The target is a DUF4177 domain-containing protein from a Clostridiales bacterium: MEEHELRSILKRFADSGWELISLPANAYLCGESCKDELISAVEQANEECGSCGCEYDALYRRFFALKHVL

The starting design is an 87-residue minibinder: SREAELEEAAERIFIPMRRMMERGRTSDASILQRARHLLEYHAREFGFSESEAREVIARAAELVREAGIEDESIRERMLAVLRALAQ

Computed backbone of the complex, before any changes:
């Protein structure tokens, strides 16, 4: 389901070691109302490192395709 | 070629580091951790030896020196992160 996939992606962000995305992803997974902050953080991550050639490149794009589920 | 692979990996570390430094919204500690992830990822992807991974870092440092970065603070912080990555 889309919600399961979205939460899986958020767990990847939470475990990324990059505070920009890990902090809001953890907050969301813990039930905080932080949808806009999470979206903004992932947008910035994509701008800074969305073409770095690593596995996170695709995760940002998939997150945007699923963000309506938030 | 191996030389092209080393240069590609160096560019893929240098470019996002510069963007992150210029945006000013990611701490240097997080930039280092991001750079380490990228180095490890490309080392696995290309099969770099430990010596080649260090060569990638040296090439990234050269890109910093050649980039004409006017902000001395950004340039020095990028070099410091790369020195920490080499350790």
């Amino acid at each position: 389901m889309e919600e399961h996939e979205l939460r899986s992606i958020l767990k990847r962000f939470a475990d990324s070691g990059w505070e920009l995305i890990s902090l809001p992803a953890n907050a969301y997974l813990c039930g905080e109302s932080c949808k806009d902050e999470l979206i903004s953080a992932v947008e910035q991550a994509n701008e800074e490192c969305g073409s770095c050639g690593c596995e996170y490149d695709a995760l940002y794009r998939r997150f945007f395709a699923l963000k309506h589920v938030l | 070629s191996r030389e092209a692979e080393l240069e590609e990996a160096a560019e893929r570390i240098f470019i996002p580091m510069r963007r992150m430094m210029e945006r000013g919204r990611t701490s240097d500690a997080s930039i280092l951790q991001r750079a380490r992830h990228l180095l490890e990822y490309h080392a696995r992807e290309f099969g770099f030896s430990e010596s080649e991974a260090r060569e990638v870092i040296a090439r990234a440092a050269e890109l910093v020196r050649e980039a004409g970065i006017e902000d001395e603070s950004i340039r020095e912080r990028m070099l410091a992160v790369l020195r920490a990555l080499a350790q």

The site on the target combines loop residues G17 and W18, a cysteine-rich loop running from C49 to C54, and nearby helical residues, including Q44, Y56 and the acidic E19, E47, E48 and E55. The binder meets it with its first two helices and the loop between them. All structures and binding effects described here are inferred by computation, and none has been measured.

Trial 1 makes two mutations in the starting design, M20R and R25E. The binder's M20, in helix 1, rests against the target's W18 and E48, while R25, in the loop, hydrogen-bonds to the target's Q44. Predicted affinity is lower, and the variant has no reliable placement on the target. Arginine may be a poor substitute for a greasy methionine beside tryptophan, or the new glutamate may be repelled by the acidic surface, but the pair does not separate these possibilities.

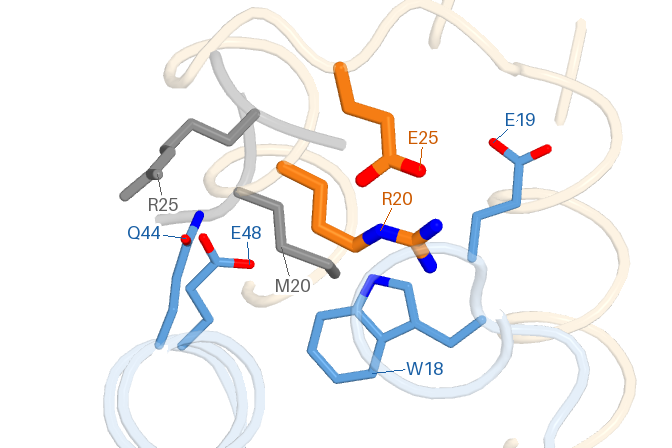
M20R and R25E near the target's W18, E19, Q44 and E48, with old side chains in gray, new ones in orange and target residues in blue. Here and below, any dashes link polar atoms that lie close in one sampled model; the text goes by what most predictions agree on, which may be fewer bonds.

Trial 2 combines P16E and Q33N. P16, in helix 1, lies against the target's C49 and C52, and Q33, in helix 2, touches the target's G17. This variant is expected to be a weaker binder than the starting design. Its position is uncertain, so its contacts cannot be read. Placing a charge against two cysteines is a plausible cost, although either mutation could be responsible.

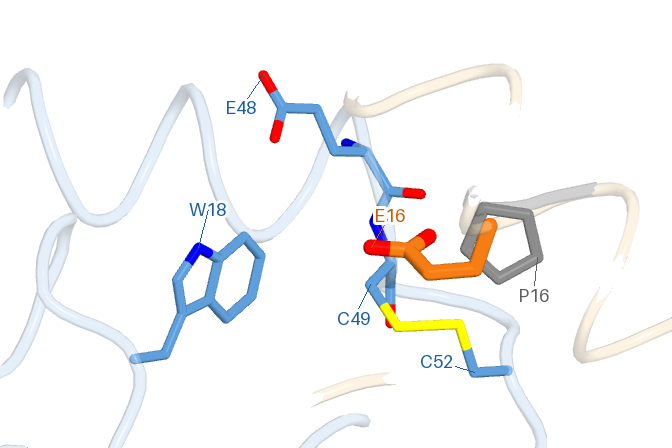
P16E, with the variant laid onto the earlier design's pose, near the target's W18, E48, C49 and C52.

Trial 3 introduces S27K and S30K. In the binder's loop, S27 hydrogen-bonds to the target's E19 through both backbone and side chain, and S30 of helix 2 sits against the same glutamate. Predicted affinity drops, with no dependable model of the complex. Lysines might seem natural partners for a glutamate, but their long side chains may not fit where serines approach so closely.

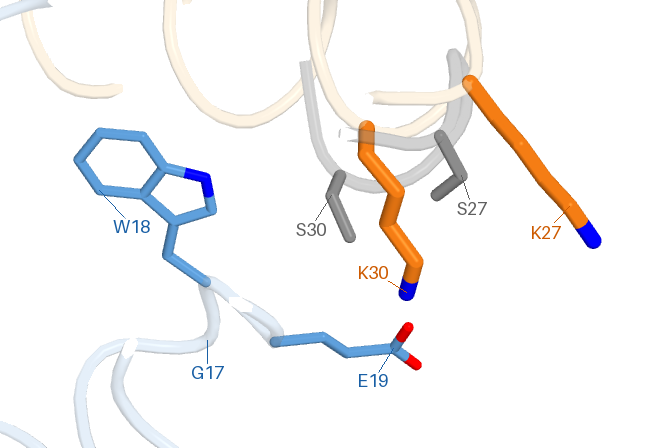
S27K and S30K beside the target's G17, W18 and E19.

Trial 4 pairs R23E with H37I. R23, in helix 1, forms a salt bridge with the target's E47 and touches E48. H37, in helix 2, lies against the target's C54 and Y56 and hydrogen-bonds to E55. The result is expected to be a weaker binder, and how it would dock is unclear. Glutamate brings negative charge toward an acidic patch, and isoleucine cannot make histidine's hydrogen bond, so both are suspects.

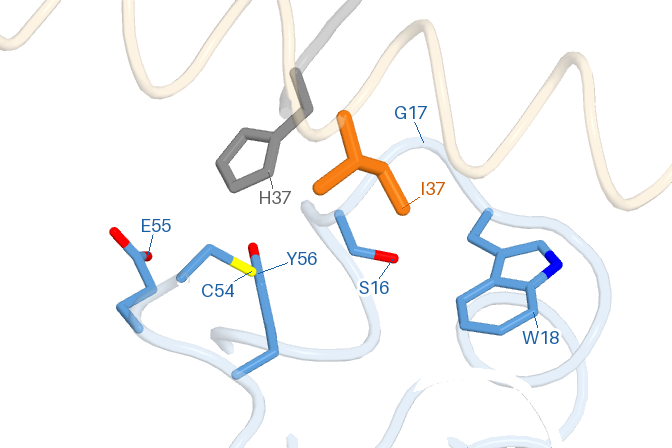
H37I among the target's S16, G17, W18, C54, E55 and Y56.

Trial 5 tests R25K alone, replacing the arginine that touches and hydrogen-bonds to the target's Q44. Predicted affinity is about the same, so the starting design remains the best design so far. The lysine only grazes Q44, while the binder's R12 gains a hydrogen bond to the backbone of the target's S51, and R23 gains a salt bridge to E48. Either these shifts compensate or the bond to Q44 is worth little.

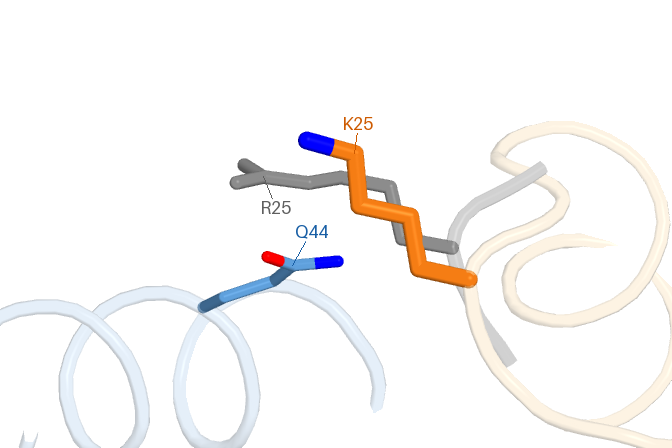
R25K next to the target's Q44.

Trial 6 makes S30D and S73E. S30 touches the target's E19, whereas S73, in helix 4, has no lasting contact with the target. There is little change in predicted affinity, and neither mutation is kept. E73 also stays clear of the target. D30 contacts the target's W18 and E19 and hydrogen-bonds to the E19 backbone, but it brings like charges together, and the binder's S27 loses a hydrogen bond to E19. The gains and losses may cancel.

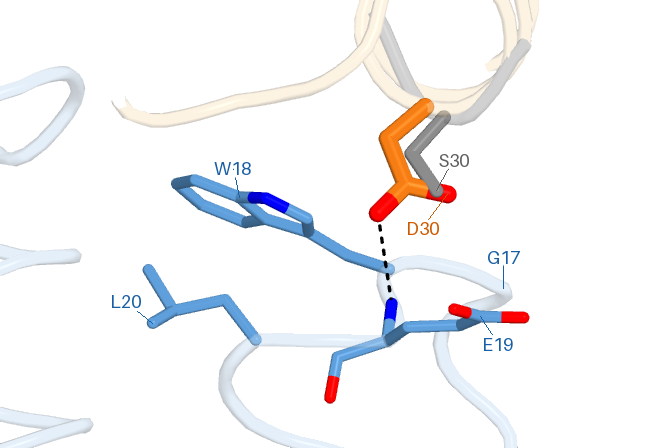
S30D near the target's G17, W18, E19 and L20.

Trial 7 returns to the arginine that bonds to the target's Q44, this time with R25Y. The variant is expected to bind about as well as the starting design, which stays in place. Tyrosine leans on Q44 without a hydrogen bond. Together with the lysine result, this suggests that position 25 needs neither that bond nor a positive charge.

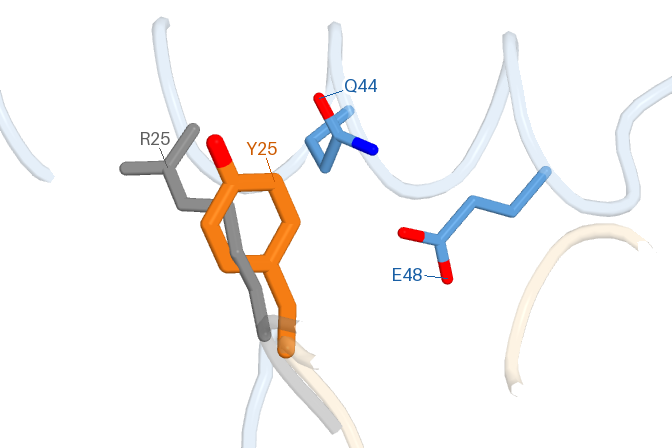
R25Y with the target's Q44 and E48.

Trial 8 makes the single mutation H37R, at the histidine that meets the target's C54, E55 and Y56. Predicted affinity is lower, and no trustworthy bound arrangement emerges. Arginine could in principle pair with E55, so the loss hints that the shape of the compact histidine ring matters more here than added charge.

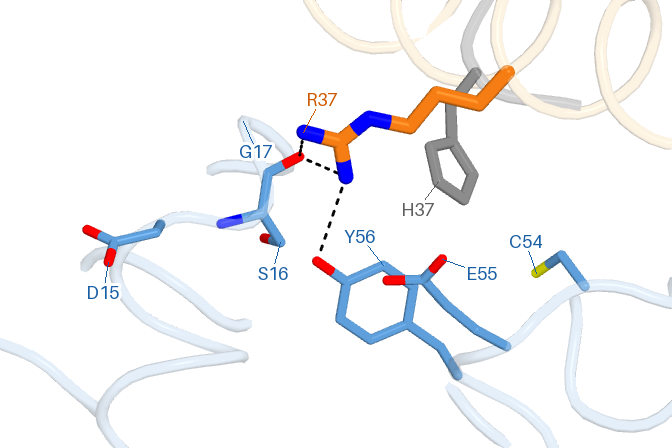
H37R near the target's D15, S16, G17, C54, E55 and Y56.

Trial 9 combines R12N and T26S. R12, in helix 1, lies across the target's C52 and G53, and T26, in the loop, both touches and hydrogen-bonds to the target's W18. This variant is expected to be a much stronger binder, and it becomes the best design so far. N12 stays against C52 and now hydrogen-bonds to its backbone, while S26 keeps the bond to W18. The binder's S30 also gains contact with W18 and a hydrogen bond to the G17 backbone. The shorter side chains may let the binder settle more snugly, though the credit cannot be divided between them.

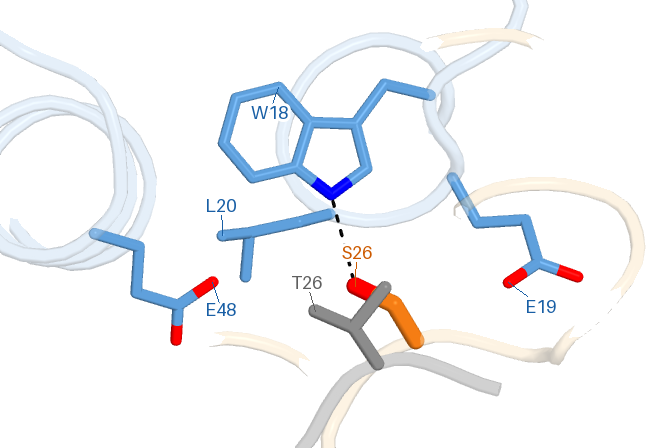
T26S beside the target's W18, E19, L20 and E48.

Trial 10 applies S26G to this new design, removing the side chain that hydrogen-bonds to the target's W18. Predicted affinity falls sharply, and the binder's placement becomes uncertain. Glycine has no hydroxyl to offer and also makes a loop more flexible, and either effect could explain the loss.

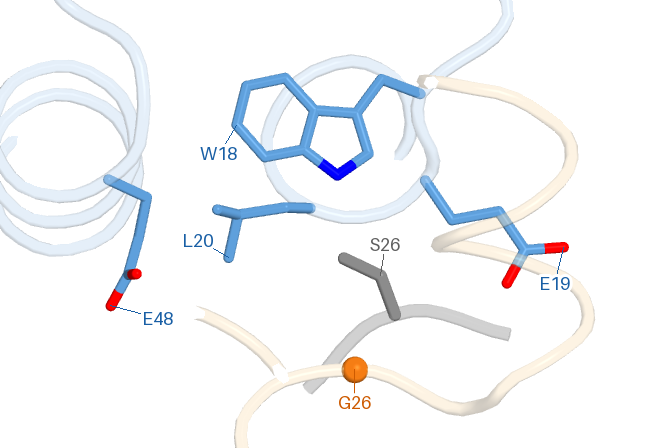
S26G near the target's W18, E19, L20 and E48.

Trial 11 tests Q33N by itself, shortening the glutamine that rests on the target's G17. Predicted affinity is much higher, and the mutation joins R12N and T26S in the best design so far. N33 still touches G17 and adds a hydrogen bond to its backbone. Glycine leaves the main chain exposed, and an amide one carbon shorter appears to reach it at a better distance. This casts suspicion on P16E in trial 2, although the surrounding design has changed since then.

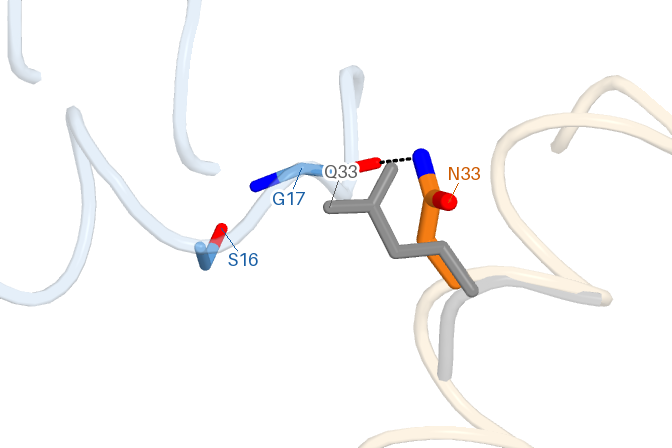
Q33N next to the target's S16 and G17.

Trial 12 makes H37V, at the residue that still contacts the target's C54 and Y56 and hydrogen-bonds to E55. A much weaker binder is expected, with no reliable docked structure. Valine is small, nonpolar and less comfortable in a helix. Since arginine is also disfavored, the position probably calls for histidine's combination of a flat ring and a hydrogen-bonding nitrogen.

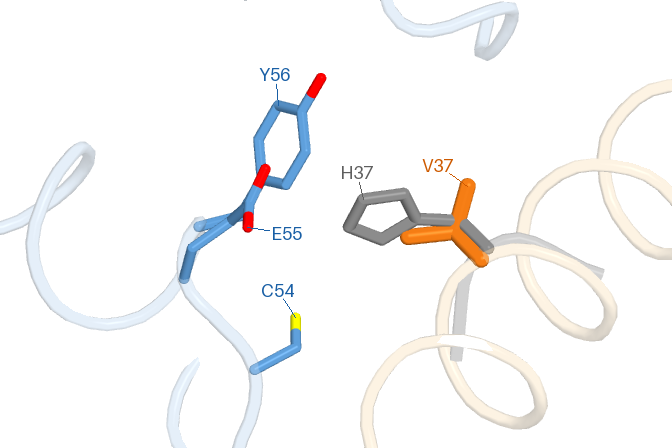
H37V facing the target's C54, E55 and Y56.

Trial 13 brings together S27G and R34Y. In the best design so far, S27 only brushes the target's E19, while R34, in helix 2, nestles against the target's W18, C49 and Y56. Predicted affinity is far lower, and the model cannot place the binder with any certainty. A rigid tyrosine may not fit the space that arginine threads through, or glycine may loosen the loop. Neither mutation is tested alone.

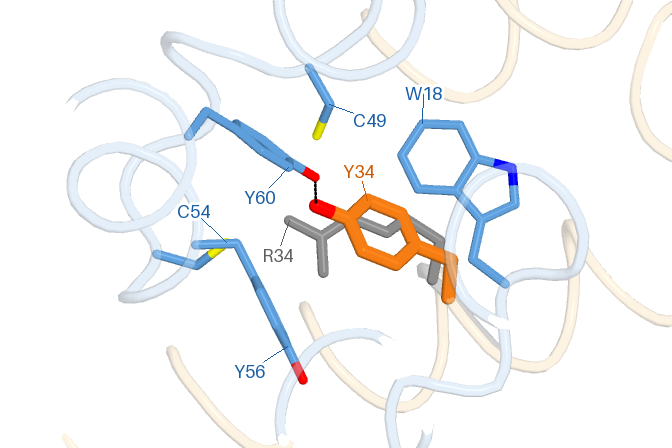
R34Y among the target's W18, C49, C54, Y56 and Y60.

Trial 14 tries S26D, at the serine that hydrogen-bonds to the target's W18. The variant is expected to be a weaker binder than the best design so far. Aspartate preserves the bond, but its charge sits close to the target's E48, and the binder's R25 loses its hold on Q44. Repulsion is the likely cause, suggesting that position 26 needs to make its hydrogen bond without carrying a negative charge.

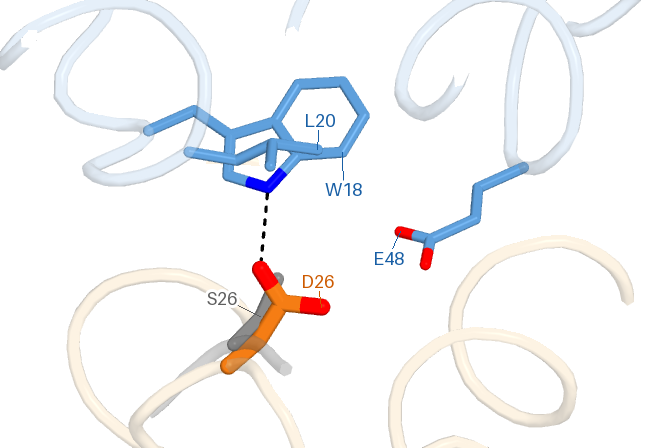
S26D with the target's W18, L20 and E48.

Trial 15 makes R23S and R25L. By now R23 rests on the target's E48 without a salt bridge, and R25 touches and hydrogen-bonds to the target's Q44. Predicted affinity is higher, and both mutations are carried into the best design so far. S23 forms a hydrogen bond to E48, and L25 lies against Q44. The new bond may help, as may shedding long, flexible side chains, but their separate contributions are unknown.

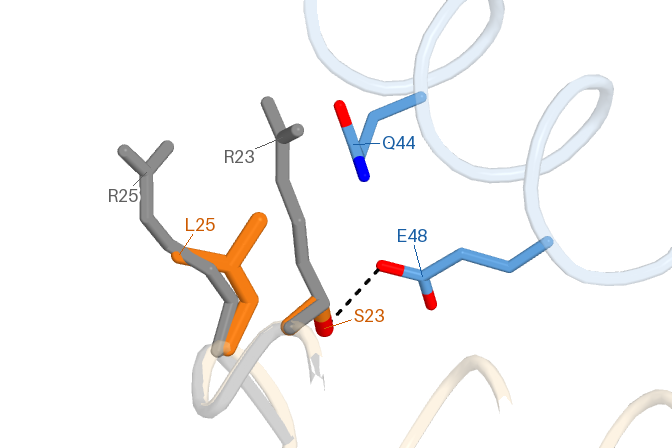
R23S and R25L near the target's Q44 and E48.

Trial 16 combines P16E and L25Y. P16 sits against the target's C49 and C52, and L25 against Q44. Predicted affinity is much lower, with no credible binding arrangement. Tyrosine at position 25 is tolerated in trial 7, while both variants containing P16E lose ground. That points to the glutamate, charged and next to the cysteines, as the likelier cause, although it is never tested alone.

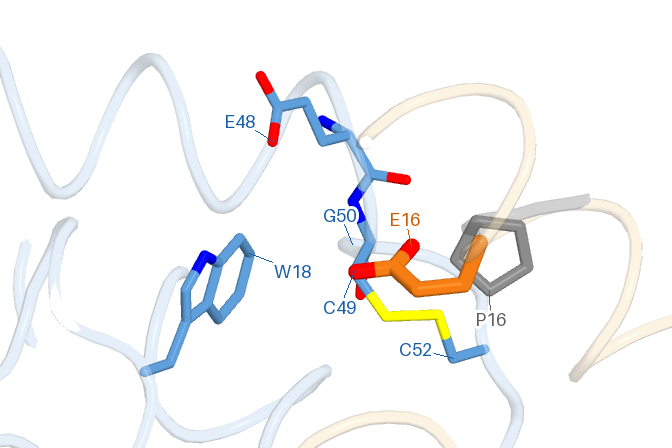
P16E, with the variant superimposed on the earlier design's pose, near the target's W18, E48, C49, G50 and C52.

The best design overall comes from trial 15 and carries R12N, R23S, R25L, T26S and Q33N. Its interface is modelled with confidence, and it is expected to be a much stronger binder than the starting design: SREAELEEAAENIFIPMRRMMESGLSSDASILNRARHLLEYHAREFGFSESEAREVIARAAELVREAGIEDESIRERMLAVLRALAQ

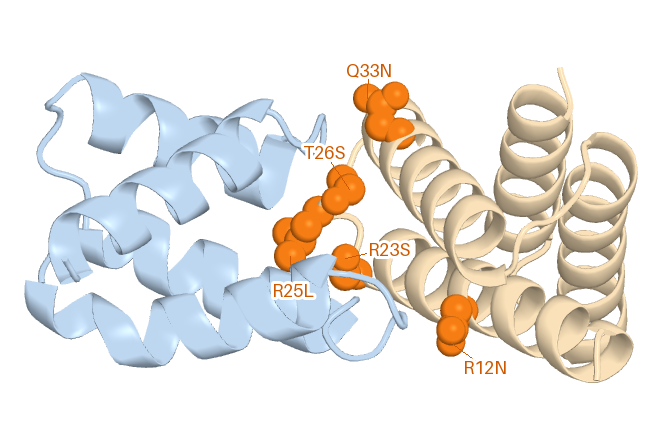
The whole final complex, with the target in pale blue, the binder in pale orange and side chains that differ from the start as orange spheres.

For this target, the predictions favor short, neutral side chains that make close hydrogen bonds. The clearest cases are the binder's N33, reaching the target's G17 backbone, and S26, bonding to W18. N12 at the C52 backbone and S23 at E48 fit the pattern, though each arrives with another mutation. Serines at binder positions 27 and 30 hydrogen-bond to the target's E19.

Around these bonds, the modelled interface depends on close fit. The binder's P16 and L38 supply nonpolar contact with the cysteine loop, M20 and R34 lie against the target's W18, and the rings of H37 and Y41 meet C54 and E55. The predictions favor keeping histidine at 37, whereas position 25 is more forgiving and accommodates arginine, lysine, tyrosine or leucine.

They disfavor glycine or aspartate at 26, valine or arginine at 37 and, less certainly, glutamate at 16 and the lysine pair at 27 and 30. Although the site is acidic, no variant that adds positive charge raises predicted affinity, and the best design gives up three arginines. What the predictions reward is a side chain of suitable length for its particular partner.